Shaping a nanobody against a NUDIX domain protein

The target is a NUDIX domain-containing protein from a Dehalococcoidia bacterium. Its sequence, which may cover just one domain, is: MLPVLRLAPRGVEAGAGGDPGDADGMTDPEGLAREGEAYEFRDERSQDWLLSWHSPELPPPEGTRHGSDGICFTPDGSVVLVTQQGTAWEYPGGRPEGDEEWRATLVREVLEEACAVVRSATLLGYSRSVCLKGEEAGLVLVRALWCADVGLKPWRPQHETTGRMVVHPEEVLGRVRNTCEPIDRRAFHEALVARGLA

The binder is a nanobody (VHH) that starts as: EVQLVESGGGLVQPGGSLRLSCVGSGRTSDILLTGWYRQAPGQEPEFLARILNTGNTKYADSVKGRFTISRDLAKSTVYLQMDYLKPEDTAVYYCNAVTAYSTEFAWGQGTQVTVSS

The predicted pose of the binder on its target:
Amino acid sequence: MLPVLRLAPRGVEAGAGGDPGDADGMTDPEGLAREGEAYEFRDERSQDWLLSWHSPELPPPEGTRHGSDGICFTPDGSVVLVTQQGTAWEYPGGRPEGDEEWRATLVREVLEEACAVVRSATLLGYSRSVCLKGEEAGLVLVRALWCADVGLKPWRPQHETTGRMVVHPEEVLGRVRNTCEPIDRRAFHEALVARGLA
Amino acid sequence: EVQLVESGGGLVQPGGSLRLSCVGSGRTSDILLTGWYRQAPGQEPEFLARILNTGNTKYADSVKGRFTISRDLAKSTVYLQMDYLKPEDTAVYYCNAVTAYSTEFAWGQGTQVTVSS
Repeated sequence: MLPVLRLAPRGVEAGAGGDPGDADGMTDPEGLAREGEAYEFRDERSQDWLLSWHSPELPPPEGTRHGSDGICFTPDGSVVLVTQQGTAWEYPGGRPEGDEEWRATLVREVLEEACAVVRSATLLGYSRSVCLKGEEAGLVLVRALWCADVGLKPWRPQHETTGRMVVHPEEVLGRVRNTCEPIDRRAFHEALVARGLA
Repeated sequence: EVQLVESGGGLVQPGGSLRLSCVGSGRTSDILLTGWYRQAPGQEPEFLARILNTGNTKYADSVKGRFTISRDLAKSTVYLQMDYLKPEDTAVYYCNAVTAYSTEFAWGQGTQVTVSS
């Protein structure tokens, strides 16, 4: 199991980045992560992570290439979510296999986890995660985030995912598991921009 | 490449105060987080406080209410104000930084704080 797989496999607390120390007034008023700013997240293993968002127009930030995740739209404009245990819903994605490039990882993982075929994909950016405290302290991981057009195949459950659903874009942020709220909101906002919806 | 230099340590009586400075040079605009740690001889390093580039702060329980982290962005400096110092606060104090462009943490050389009558 990847130590920081998806960063939000289950049970993510609302406001996980907030601290009563009164410094949160420095975040974007709309709650979107800004490039160059850092946000803290504590995972379910009590590890502390520092997350940042990076523009797709520059090379990937330094760190271990950790995989790709897809905000996948069906032809009717719905977004595909998957779950491993029925209680937390996520974007399909995962770690690279072999020497896969970022997009190849997306295509394979979307097929495997969501039974969906990527027809086209646009890179939205990268999330970079630095483990500050915990068993994995010092690890620096980079994930690519994509907006993808997909076609659904019949649902045939695989080893890890046990469910698939499609939701209207307006429902996505209320349904998808939150990890680090400013980062999660930025990624979805960029997907809407790529679709001409924001 | 970011370099960090601590200063402001010294000898102080119990109940006194000190203000430590962590001055950064080099690519300081890429710093995401600056933290303060301390280490007494024969002990493991102890986290004290950190400030994110958004201004968000956090403190270890052992110093909450006595220590305050702050910054002056124009001077590329992060401060640790230490009040109501106790002999148990005697240690070498270090700052560190996490940057957007490196997988390694930057560390200062340390500054000695001694609390004794």

The target's site spans strands and loops, with a hydrophobic patch (Leu50, Val130, Leu132, Val140) and charged residues including Glu40, Glu62 and Arg128. At the start, the nanobody's CDR1 loop rests on the patch, CDR2 reaches the target's stretch from Gly36 to Glu40, and CDR3 lies by the target's Glu62, Arg128 and Val130.

All structures and outcomes here are computed predictions, not measurements. Residues are numbered sequentially along each chain, not by an antibody scheme. Every mutation is made in the nanobody and judged against the baseline, the best design so far.

What happens with tyrosine in place of Thr57, a CDR2 residue with no consistent target contact?

Result: Predicted binding is about the same, and the baseline stays. The tyrosine lies against the target's Gly18 and the pose shifts. The binder's Leu52 gains contact with the target's Leu50, while its Asn56 loses a hydrogen bond to the target's Asp24, so gains and losses may cancel.

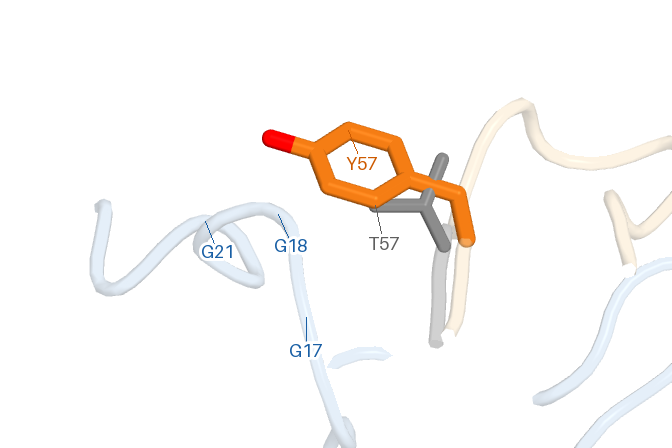
Tyrosine (orange) in place of Thr57 (gray), with the target's Gly17, Gly18 and Gly21 in blue. Dashes in these pictures mark polar contacts in a single prediction; only those that persist from model to model count as bonds in the text.

How does proline fare in place of Leu52, which only brushes the target's Ala38, Tyr39, Glu40 and Leu50 from CDR2?

Result: This design is a better predicted binder and becomes the baseline. Proline itself makes little contact, but the binder's Arg50 gains a salt bridge to the target's Asp48 and packing against its Leu132. The binder's Thr54 adds a hydrogen bond to the target's Ala38 backbone, though Asn56 loses its bond to the target's Asp24. Proline restricts the backbone and may hold the loop in a shape that suits its neighbors.

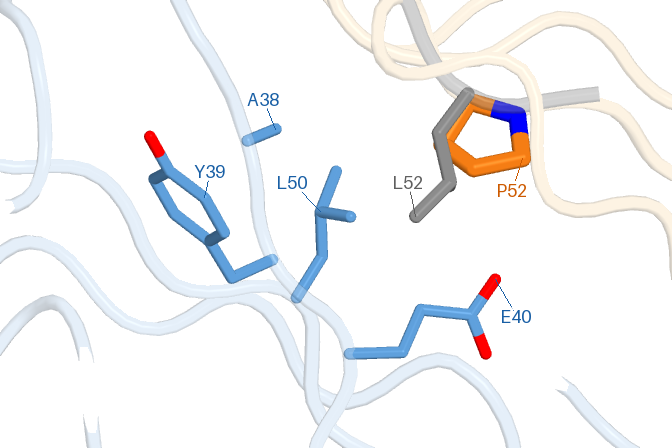
Proline in place of Leu52, with the target's Ala38, Tyr39, Glu40 and Leu50.

In CDR1, Leu32 rests against the target's Ala38 and Leu50. What does asparagine do in its place?

Result: The modelled interface improves, and Asn32 is carried forward. It touches the target only lightly, but the pose shifts. The binder's Ala100 and Asn56 gain hydrogen bonds to the target's backbone at Glu62 and Asp19 respectively, while its Phe105 leaves the target's Val130. The benefit may come from this reseating more than from asparagine's own contacts.

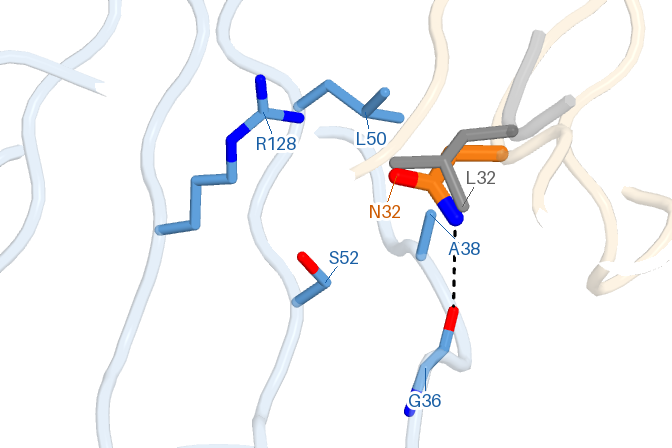
Asparagine in place of Leu32, with the target's Gly36, Ala38, Leu50, Ser52 and Arg128.

What about methionine in place of Ser102, whose backbone in CDR3 forms a hydrogen bond with the target's Arg128?

Result: The design is a far poorer predicted binder, so serine stays. No reliable pose emerges from which to read new contacts. Although the original bond uses the backbone, a long side chain may not fit the loop shape that presents it.

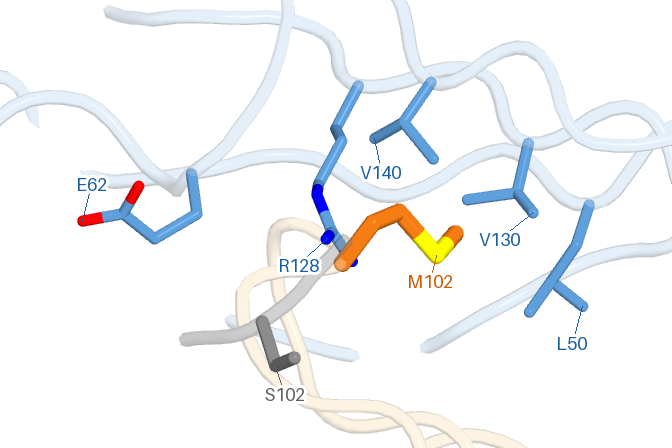
Methionine in place of Ser102, overlaid on the earlier pose, with the target's Glu62, Arg128, Val130 and Val140.

Val98 in CDR3 sits against the target's Leu50 and Val130. What follows from leucine in its place?

Result: The mutation is expected to help, and it joins the baseline. Leucine keeps only the Val130 contact. Elsewhere, the binder's Thr54 settles against the target's Ala38, and Asn56 loses its bond to the target's Asp19. The longer hydrophobic side chain may fit the patch more comfortably, though the contacts alone do not explain the gain.

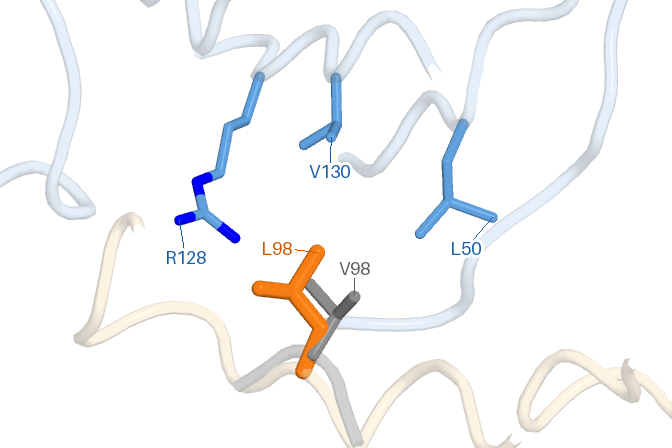
Leucine in place of Val98, with the earlier binder overlaid on the new pose beside the target's Leu50, Arg128 and Val130.

What is the effect of leucine in place of Gly55, a CDR2 residue with no lasting contact with the target?

Result: The modelled interface deteriorates, and glycine is kept. Leucine reaches the target's Met26, but the binder's Thr54 no longer packs against the target's Ala38. The added bulk may disturb how CDR2 sits, costing more than the new contact brings.

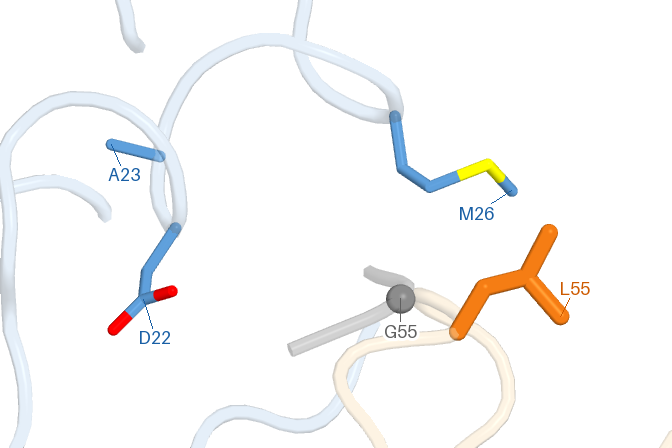
Leucine in place of Gly55, with the target's Asp22, Ala23 and Met26.

How does the design respond to proline in place of Leu98, which leans on the target's Val130?

Result: This is expected to hurt greatly, and leucine remains. The nanobody can no longer be placed with confidence. Proline shortens the hydrophobic reach and removes a backbone NH, which could distort the base of CDR3.

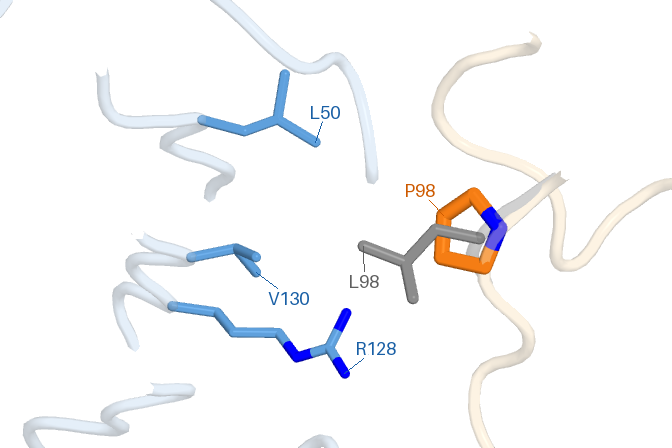
Proline in place of Leu98, overlaid on the earlier pose, with the target's Leu50, Arg128 and Val130.

Ala100 in CDR3 shares a backbone-to-backbone hydrogen bond with the target's Glu62. What happens with valine in its place?

Result: The modelled interface is about as good as before, so alanine stays. The pose shifts, and valine keeps the bond while adding contact with the target's His54. The backbone bond may matter more here than a little extra hydrophobic surface.

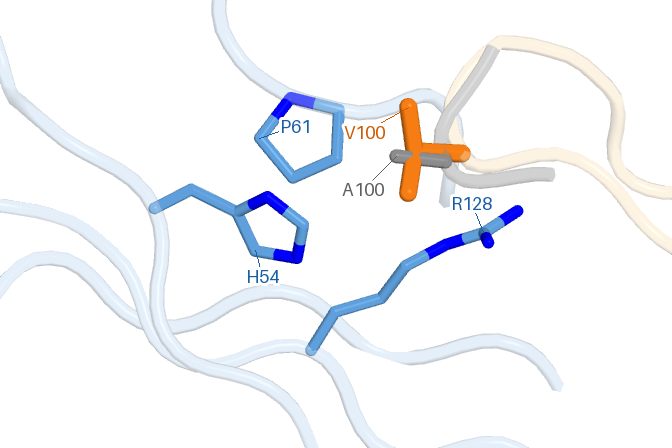
Valine in place of Ala100, with the target's His54, Pro61 and Arg128.

What does proline do in place of Thr99, another CDR3 residue whose backbone bonds to the target's Arg128?

Result: The design is a poorer predicted binder and is set aside. In a shifted pose, proline merely grazes Arg128, and the binder's Ala100 loses its bond to the target's Glu62. The ring probably bends the loop away from the geometry both hydrogen bonds need.

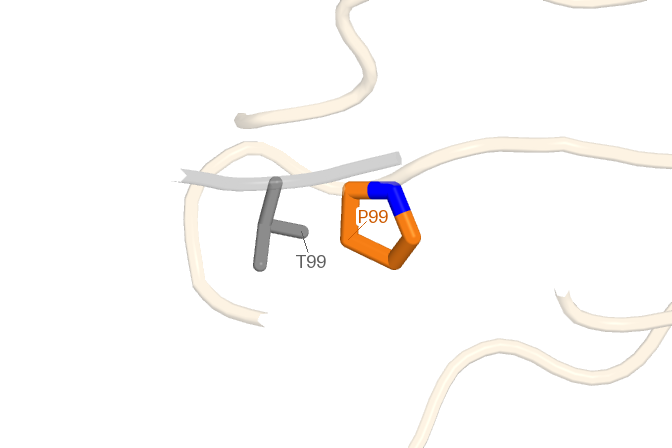
Proline in place of Thr99, with no target residue near enough to draw.

Arg50 in CDR2 forms salt bridges with the target's Glu40 and Asp48 and lies against its Glu40 and Leu132. How does asparagine fare in its place?

Result: The modelled interface deteriorates sharply, and arginine stays. There is no trustworthy pose to inspect. Short, neutral asparagine cannot form salt bridges, which likely leaves the two acidic residues without their partner.

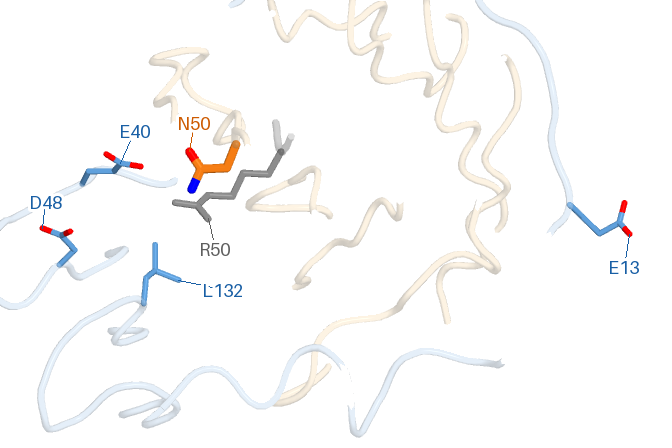
Asparagine in place of Arg50, with the target's Glu13, Glu40, Asp48 and Leu132.

What comes of lysine in place of Asn56, a CDR2 residue that now only skims the target's Asp19 and Pro20?

Result: Predicted binding is essentially unchanged, as is the baseline. Lysine makes glancing contact with the target's Asp24 but no salt bridge. A positive charge near an acidic residue seems to offer little unless the two are held together.

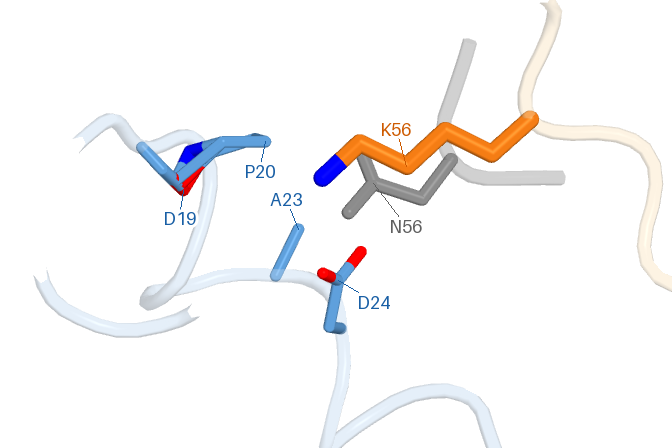
Lysine in place of Asn56, with the target's Asp19, Pro20, Ala23 and Asp24.

And aspartate in place of Thr99, with its backbone hydrogen bond to the target's Arg128?

Result: This design is a much poorer predicted binder, and threonine is retained. Aspartate might seem a natural partner for arginine, but no dependable pose is found. Its charge may be unwelcome in a loop that also meets the target's Glu62, or threonine may support the loop's shape, which would also fit the proline result.

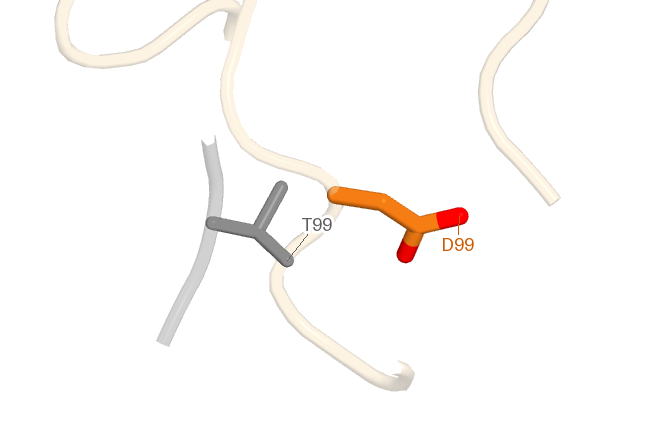
Aspartate in place of Thr99, overlaid on the earlier pose, with no target residue close enough to show.

What happens with arginine in place of Ala100, the backbone partner of the target's Glu62?

Result: The mutation is expected to hurt and is not kept. The pose shifts, with arginine lying against the target's Gly36 and its backbone bonding to the target's Arg128 instead of Glu62. The binder's Thr54 also loses its packing against the target's Ala38. Since valine is tolerated, arginine's length or charge may be what displaces the loop.

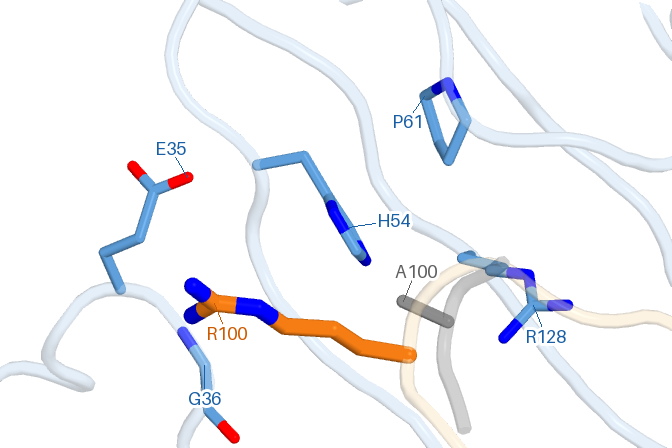
Arginine in place of Ala100, with the target's Glu35, Gly36, His54, Pro61 and Arg128.

How does tyrosine do in place of Arg50, which pairs with the target's Glu40 and Asp48 and contacts its Leu132?

Result: The design is a far poorer predicted binder, leaving the baseline as it is. Its placement on the target is uncertain. Tyrosine offers bulk and a hydrogen-bonding group but no positive charge, so together with asparagine it suggests that charge and reach are what count here.

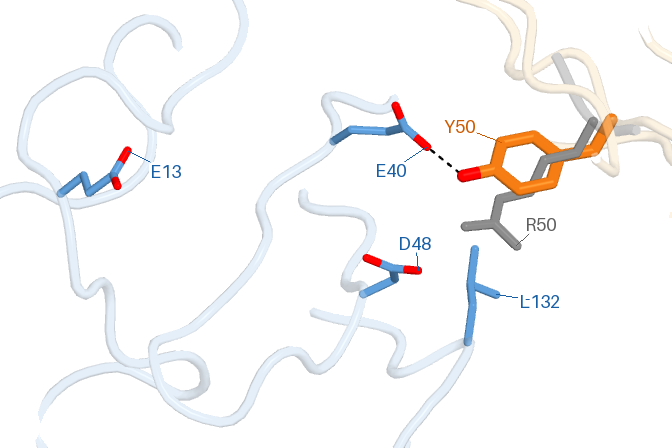
Tyrosine in place of Arg50, with the target's Glu13, Glu40, Asp48 and Leu132.

Tyr101 in CDR3 lightly touches the target's Leu58 and Glu62. What does histidine do in its place?

Result: The mutation is expected to make little difference, and tyrosine stays. The pose shifts, and histidine keeps only a faint contact with Glu62. Neither ring appears to carry much of the interface.

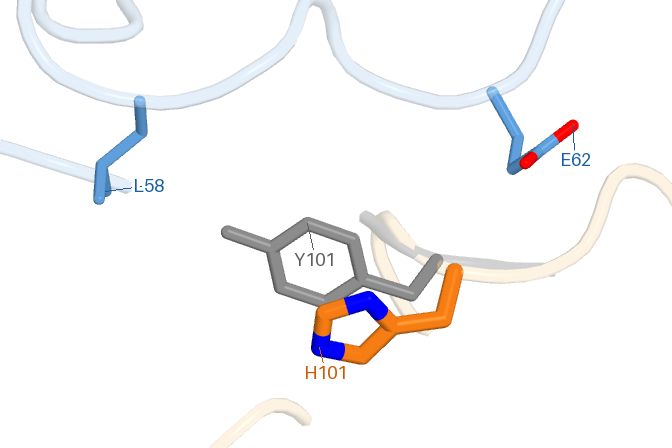
Histidine in place of Tyr101, with the target's Leu58 and Glu62.

What about isoleucine in place of Thr103, which sits in CDR3 against the target's Glu62 and Val140?

Result: The modelled interface deteriorates, so threonine remains. Isoleucine touches the same two residues, and the contacts do not explain the decline. Possibly the smaller, partly polar threonine better suits a spot between an acidic residue and a hydrophobic one.

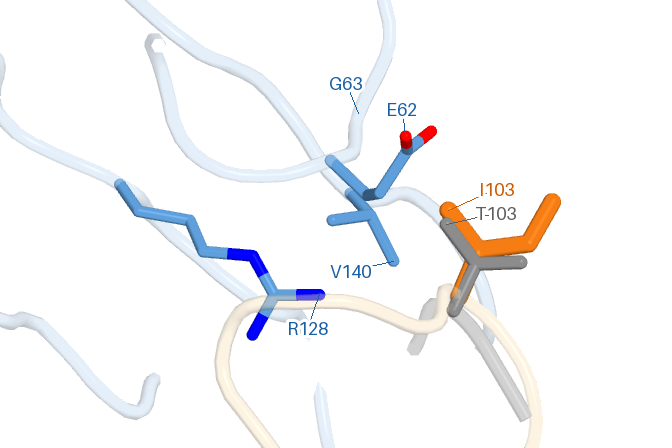
Isoleucine in place of Thr103, with the target's Glu62, Gly63, Arg128 and Val140.

What follows from arginine in place of Tyr59, a CDR2 residue with no regular partner on the target?

Result: Predicted binding stays about level, and the baseline holds. Arginine forms a salt bridge with the target's Asp19, while the binder's Thr54 loses its packing against the target's Ala38. The two may offset each other, or the bridge may be too exposed to water to add much.

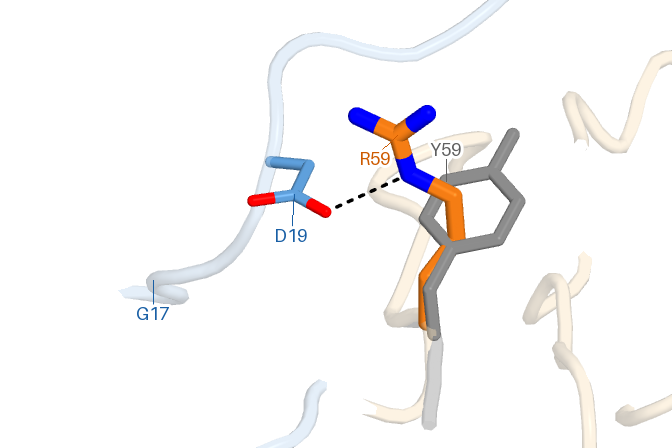
Arginine in place of Tyr59, with the target's Gly17 and Asp19.

How does asparagine fare in place of Gly55, which has no stable hold on the target?

Result: The modelled interface is neither clearly better nor poorer, and glycine stays. The pose shifts, but asparagine finds no lasting contact either. Glycine thus seems dispensable, and the earlier trouble with leucine may reflect its size or hydrophobicity.

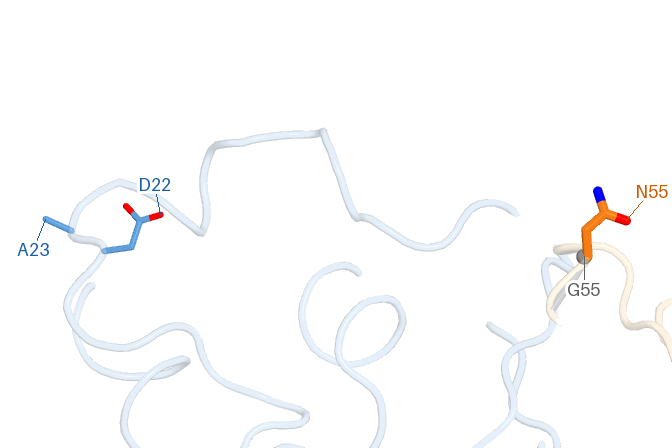
Asparagine in place of Gly55, with the target's Asp22 and Ala23.

The best design overall carries asparagine in place of Leu32, proline in place of Leu52 and leucine in place of Val98. It is a far better predicted binder than the start, with a confidently modelled interface. Its sequence is: EVQLVESGGGLVQPGGSLRLSCVGSGRTSDINLTGWYRQAPGQEPEFLARIPNTGNTKYADSVKGRFTISRDLAKSTVYLQMDYLKPEDTAVYYCNALTAYSTEFAWGQGTQVTVSS

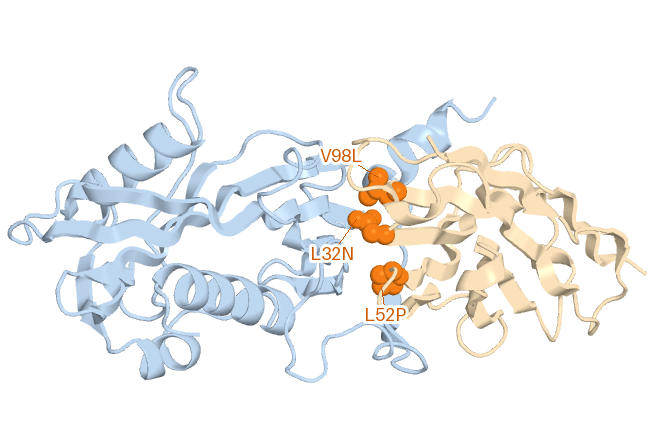
The whole final complex, with the target in pale blue, the binder in pale orange and the side chains that differ from the start as orange spheres.

What, then, does this target want from a binder? In CDR2, the predictions favor a long, positive side chain at position 50, where arginine pairs with the target's Glu40 and Asp48 and lies against its Leu132. They favor proline at 52, beside the small polar Asn53 and Thr54, which between them hydrogen-bond to the target's backbone at Gly36 and Ala38. In CDR1, asparagine is preferred to leucine at 32. Both Asn32 and Pro52 rest against the target's Ala38 in the final model, while the binder's Leu33, never varied, covers the target's Leu50 and Leu132.

In CDR3, the predictions favor hydrophobic leucine at 98 against the target's Val130, with compact residues at 99, 100, 102 and 103. The backbones of the binder's Thr99 and Ser102 bond to the target's Arg128, and that of Ala100 to the target's Glu62. The binder's Thr103 meets the target's Glu62 and Val140.

The predictions argue against asparagine or tyrosine at binder position 50, leucine at 55, proline at 98 or 99, aspartate at 99, arginine at 100, methionine at 102 and isoleucine at 103. New contacts from positions 57 and 59 bring no clear predicted gain. The favored binder keeps its arginine on the acidic pair, its hydrophobic side chains on the patch and its loops shaped for backbone hydrogen bonds.